Student: The target is a predicted thioesterase from Streptococcus henryi: MSIFIKHYHTNLEHSAQAMGSGTLQVLSTPSLVAFMENATLSAIEDKISNQETSVGTRMEINHLAASKIGNTIKVVVTEISNNGRQFLFTIEAYDDNKLIGTAKHTRVKVDIDRFLAKVN

The starting nanobody, numbered sequentially along its chain, is: QVQLQESGGGLVQAGGSLRLSCAASGGKSRNYAMGWFRQAPGKEREFVAASSRGGGSTYYADSVRGRFTISRDNAKNTVYLEMNSLKPEDTAVYYCAANDSIGKPSSEAKGYDFWGQGTQVTVSS

Predicted structure:
Amino acid sequence: MSIFIKHYHTNLEHSAQAMGSGTLQVLSTPSLVAFMENATLSAIEDKISNQETSVGTRMEINHLAASKIGNTIKVVVTEISNNGRQFLFTIEAYDDNKLIGTAKHTRVKVDIDRFLAKVN
Amino acid sequence: QVQLQESGGGLVQAGGSLRLSCAASGGKSRNYAMGWFRQAPGKEREFVAASSRGGGSTYYADSVRGRFTISRDNAKNTVYLEMNSLKPEDTAVYYCAANDSIGKPSSEAKGYDFWGQGTQVTVSS
């Protein structure tokens, strides 16, 4: 079991109002998802070569509490499992010491050139 | 944590060109917003250029727009600053920086978490 921690400073572009996902100037769920996904990308960086990346295929999130813009969000990857090119993550997010979210996330390791060739 | 090392600085005559390199280790540069800053003697460190995470968008200070180009080679884990039409006022120590924030790359030094040691660029008249 691995633990990885990363902090994310929030600003107005991360708000629900700015994202268009809501009307209030509070941390948007899409931005919290982006922080969580970035934390998982970072957590497996040492398992990815220069010709590879990982891409997300599933994200299941509970956004449990609101956060003020300007706060720093701590994202904790509490569990990583790996089977072949697939990585599964368990994630928690905190505003100060308050749990504000939980997630399960799946990423797949891909060759960059091959992946982009199929998209383009 | 990502570590950054600049190279390619030197002495060049006005109107000349130089390419700076920023080699990353301990992390993948494509996972960061990458920036170039410079500091002349007695001045504050000023923004030069930034590249968004993955290299999709680039940003430039007005003083260098059209003359400098930031680019990446993700296979070599390296970020470049191509400097053309150099002027004496471009003389400075140039720093590479990495920003781990989500969103548009910052144009302020305080928005960057990791820094190289700098490389001197001197432009003679």

Tutor: All structures and binding effects here are computed rather than measured.

Student: What does the first step, Asn99Ser in CDR3, do?

Tutor: Predicted affinity increases, and this becomes the current lead. Neither side chain holds a steady contact with the target, although the binder's Lys28 gains a hydrogen bond to target Asn50. Any benefit is probably indirect, perhaps through loop shape.

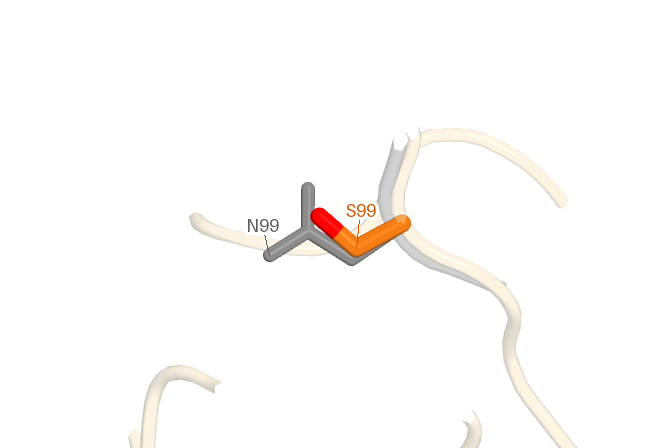
Asn99Ser, with no target residue close enough to draw; close-ups show old side chains gray, new ones orange and target residues blue. Dashes in these pictures mark polar contacts in a single prediction; some don't hold up in repeat predictions, and the text doesn't count them.

Student: What about Ile102Asn, further along CDR3?

Tutor: The variant is predicted to bind much more weakly and is dropped. Ile102 sits against the target's Tyr8, Phe35 and Asn38, with its backbone hydrogen-bonded to target His14. Asparagine yields no reliable binding pose, plausibly because a polar amide suits that largely aromatic patch poorly.

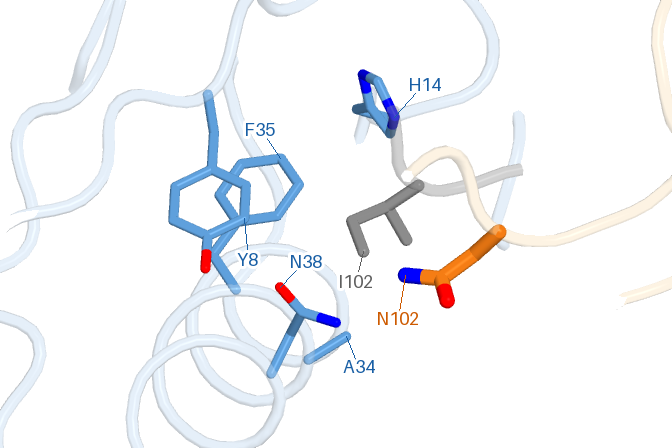
Ile102Asn with target Tyr8, His14, Phe35 and Asn38.

Student: Suppose Arg30His and Met34Ile in CDR1 come together with Ile102Val.

Tutor: They are predicted to stabilize the complex, and all three join the current lead. Arg30 hydrogen-bonds to the target backbone at Ser49, Asn50 and Glu52. His30 keeps only the Glu52 bond, but rests against Asn50 while still touching target Ile112. Val102, also hydrophobic, preserves isoleucine's contacts, and position 34 has no lasting contact either way. Elsewhere, the binder's Asn77 meets target Asn50, and its Asp100 backbone bonds to target Lys6. No single substitution can take the credit.

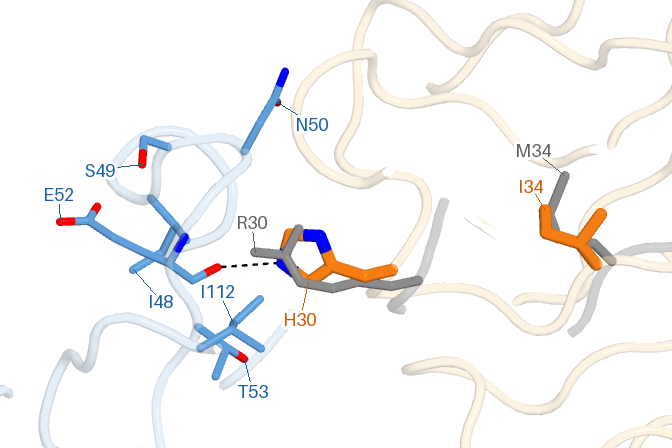
Arg30His and Met34Ile with target Ser49, Asn50, Glu52 and Ile112.

Student: How does Asp100Ser in CDR3 fare?

Tutor: Predicted affinity is essentially unchanged, so the current lead keeps Asp100. Aspartate lies against target Lys6 and forms a salt bridge with it, whereas serine retains just the backbone hydrogen bond. The charge pair apparently adds little.

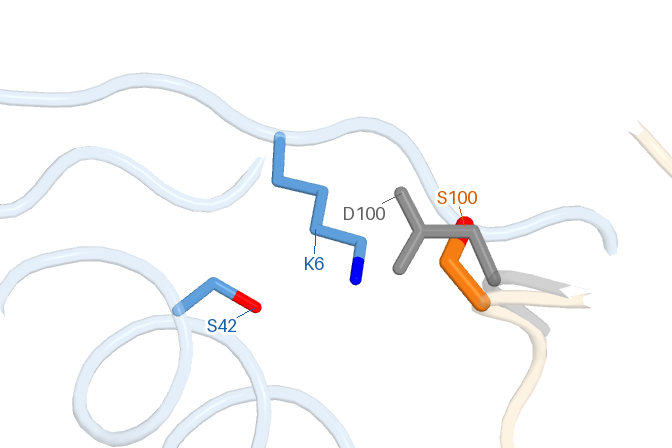
Asp100Ser with target Lys6 and Ser42.

Student: And Gly103Asp, in the same loop?

Tutor: This design is predicted to bind more tightly and becomes the current lead. Glycine has no persistent contact, while aspartate hydrogen-bonds to target His14. A carboxylate is a good partner for a histidine ring, which probably outweighs the lost bond between binder Asn31 and target Glu45.

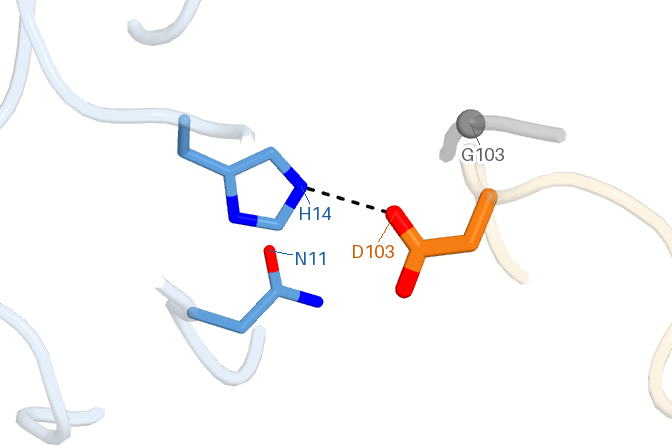
Gly103Asp with target Asn11 and His14.

Student: What happens with Ser29Val in CDR1, plus His30Arg and Asp103Gly?

Tutor: Predicted affinity decreases sharply, and the set is discarded. Ser29 has no regular contact to lose, but His30 touches the target's Asn50 and Ile112, and Asp103 bonds to its His14. Without a dependable pose for the variant, the cause stays unresolved.

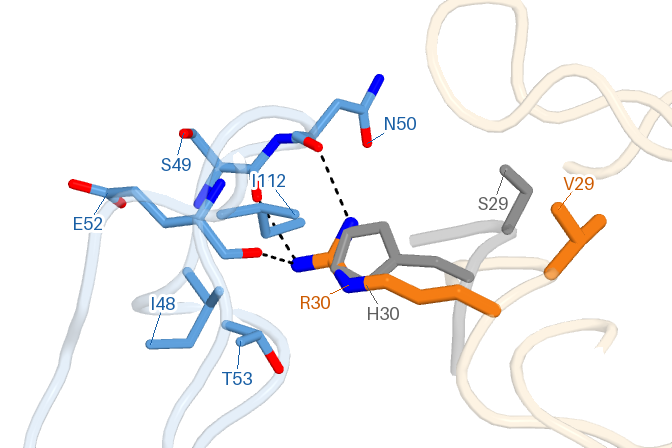
His30Arg and Ser29Val with target Ser49, Asn50, Glu52 and Ile112.

Student: And if His30Arg and Asp103Gly are combined with Val102Ile?

Tutor: That is predicted to destabilize the complex greatly, so the current lead stands. Arg30 regains its bonds to the target backbone and Ile102 occupies the aromatic patch, but Gly103 only grazes target Glu13 and loses aspartate's bond to His14. The binder's Tyr32 also lets go of target Glu45, and its Asn77 leaves target Asn50. New hydrogen bonds from binder Lys28 and Lys104 evidently do not compensate. Undoing Gly103Asp likely contributes, though it is not isolated here.

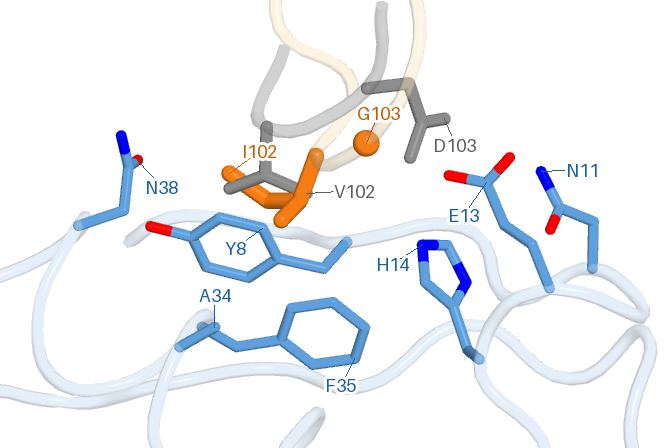
Val102Ile and Asp103Gly with target Tyr8, Glu13, His14, Phe35 and Asn38.

Student: What does Lys28Ser do in CDR1?

Tutor: Binding is predicted to be far weaker, and Lys28 stays. Lysine lies along the target's Glu45, Ile48, Ser49 and Asn50, bonding to the Ile48 backbone through its side chain and to Glu45 through its own backbone. Serine only brushes this stretch, and binder His30 loses its hold on target Asn50 and Glu52. Despite new bonds elsewhere, lysine's reach seems important for anchoring the loop.

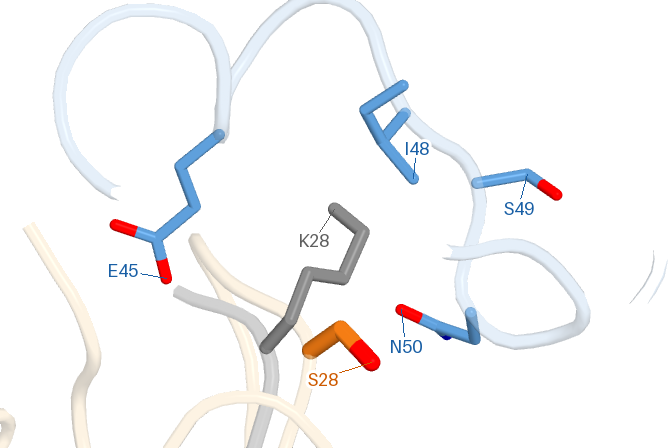
Lys28Ser with target Glu45, Ile48, Ser49 and Asn50.

Student: How about Asp100Tyr?

Tutor: A large decrease in predicted affinity rules it out. Aspartate's contacts with target Lys6 give way to no convincing pose. Since serine is tolerated here, the ring's bulk is a likelier cause than the missing charge.

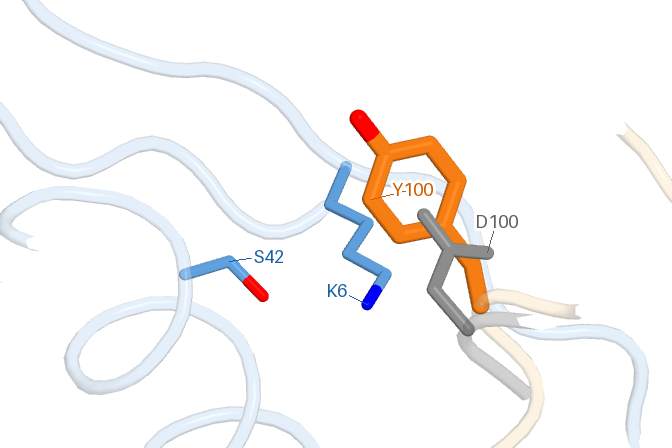
Asp100Tyr with target Lys6 and Ser42.

Student: What follows from Lys28Arg and Asp100Ser, with Arg53Tyr in CDR2?

Tutor: The combination is predicted to destabilize the complex severely and is not kept. It alters the Lys28 anchor, Asp100 beside target Lys6, and Arg53, which scarcely reaches target Asn38. No trustworthy pose emerges. Asp100Ser alone makes little difference, so suspicion falls on the other two, or on the combination.

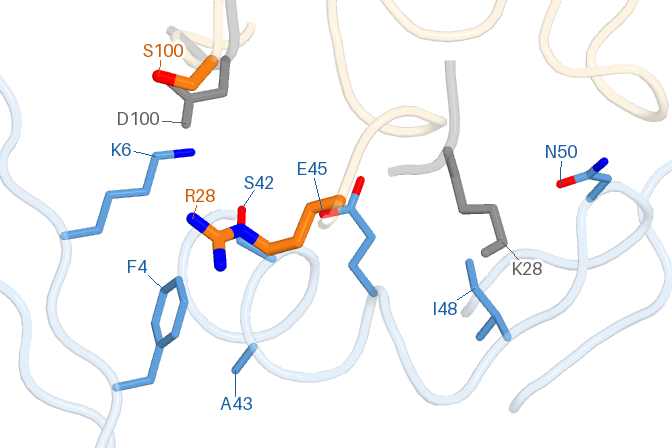
Lys28Arg and Asp100Ser laid onto the current lead's pose, with target Lys6, Glu45, Ile48 and Asn50.

Student: Consider Arg53Leu, Asp100Glu and Asp103Glu together.

Tutor: They are predicted to weaken binding greatly, leaving the current lead in place. Leu53, like arginine, only skims target Asn38. Glu100 keeps the backbone bond to target Lys6 without the salt bridge. Glu103 touches target His14 but hydrogen-bonds to Asn11 instead. In CDR1, Lys28 and His30 lose packing against the target, although Lys28 and Asn31 gain hydrogen bonds. The longer acids may shift the fit, but their effects cannot be separated from leucine's.

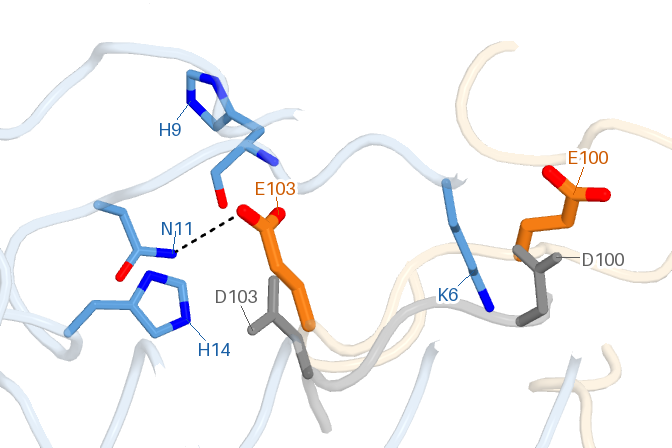
Asp100Glu and Asp103Glu with target Lys6, Asn11 and His14.

Student: What does Asp100Ser alone do, now that Asp103 is present?

Tutor: Again, predicted affinity hardly moves, and Asp100 remains. Serine gives up the packing and salt bridge with target Lys6 but keeps the backbone bond, supporting the idea that this charge is dispensable.

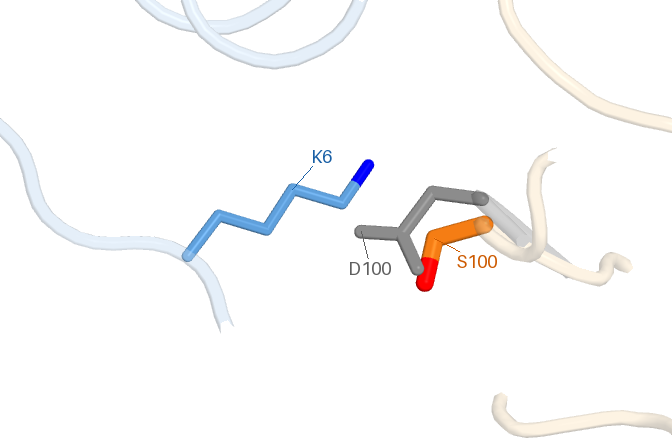
Asp100Ser with target Lys6.

Student: And His30Arg with Val102Leu and Lys104Glu in CDR3?

Tutor: This variant is predicted to bind far more weakly and is set aside. In the current lead, His30 touches target Asn50 and Ile112, Val102 meets the aromatic patch, and Lys104 has no stable contact. The variant has no credible pose. Leucine's different branching or the charge reversal could matter, but neither is tested alone.

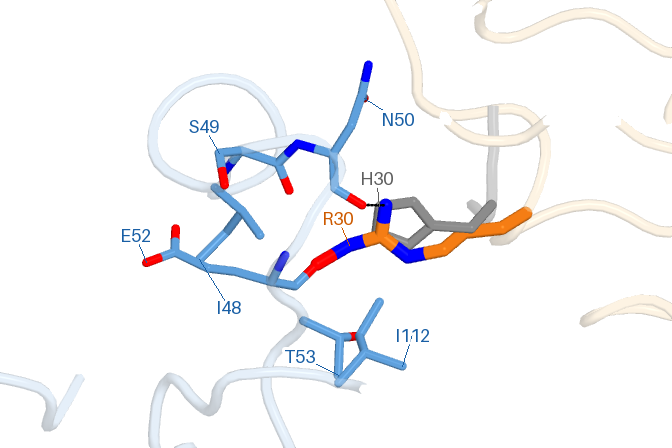
His30Arg with target Ser49, Asn50, Glu52 and Ile112.

Student: What comes of Asn31Arg in CDR1?

Tutor: Predicted affinity decreases steeply, so Asn31 is retained. Asparagine simply rests on target Leu41. Arginine keeps that contact and adds a hydrogen bond to target Ser42 and a salt bridge to Glu45, but brings its positive charge near target Lys6. Meanwhile, binder Tyr32 loses packing on Glu45, and binder His30 and Ala75 lose contacts with target Asn50. Repulsion and displaced neighbours may cost more than the new bonds provide.

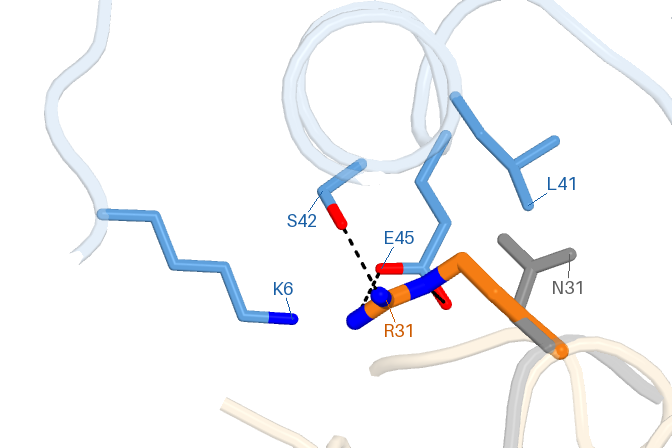
Asn31Arg with target Lys6, Leu41, Ser42 and Glu45.

Student: What about Tyr32Ile in CDR1, with Arg53Ser and Asp103Ser?

Tutor: These are predicted to destabilize the complex substantially and are not carried forward. They remove the tyrosine that leans on and hydrogen-bonds to target Glu45, the aspartate bonded to target His14, and the marginal Arg53. No reliable pose results. Losing the first two is a plausible explanation, though their shares are unknown.

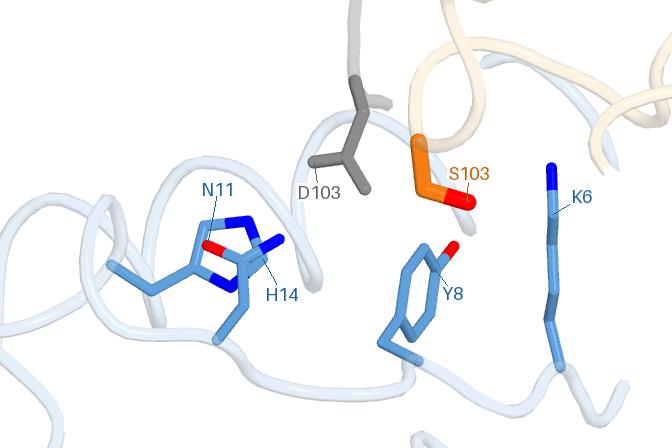
Asp103Ser laid onto the current lead's pose, with target Tyr8, Asn11 and His14.

Student: Which design comes out best overall?

Tutor: The one from step five, carrying Arg30His, Met34Ile, Asn99Ser, Ile102Val and Gly103Asp. It has a confidently modelled interface and is predicted to bind much more tightly than the start: QVQLQESGGGLVQAGGSLRLSCAASGGKSHNYAIGWFRQAPGKEREFVAASSRGGGSTYYADSVRGRFTISRDNAKNTVYLEMNSLKPEDTAVYYCAASDSVDKPSSEAKGYDFWGQGTQVTVSS

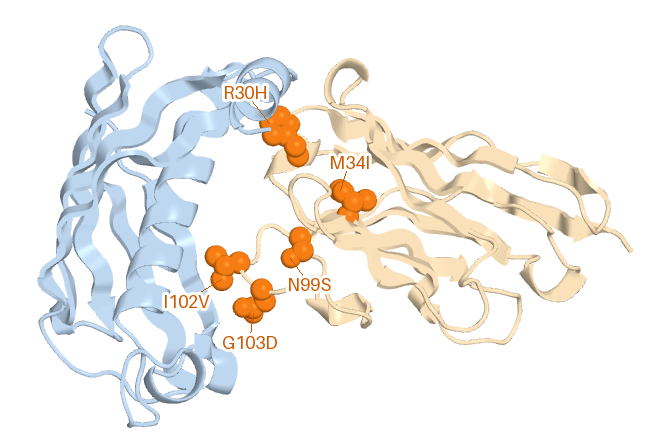
The final complex, with the target pale blue, the binder pale orange and side chains that differ from the start as orange spheres.

Student: So what does this target want from a binder?

Tutor: In CDR1, the predictions favor a long lysine at 28, lying along target Glu45 and Ile48 to Asn50. It is accompanied by His30 against target Asn50 and Ile112, a modest Asn31 on Leu41, and Tyr32 on Glu45, though His30 and Tyr32 are never varied alone. Framework Ala75 and Asn77 also meet target Asn50.

In CDR3, they favor serine at 99, a branched hydrophobic residue such as valine at 102 against target Tyr8, Phe35 and Asn38, and aspartate at 103 for target His14. Position 100 appears to need a small side chain and a backbone bond to target Lys6, with the charge optional.

They argue against shortening Lys28 to serine, or placing arginine at 31, a bulky ring at 100 or a polar amide at 102.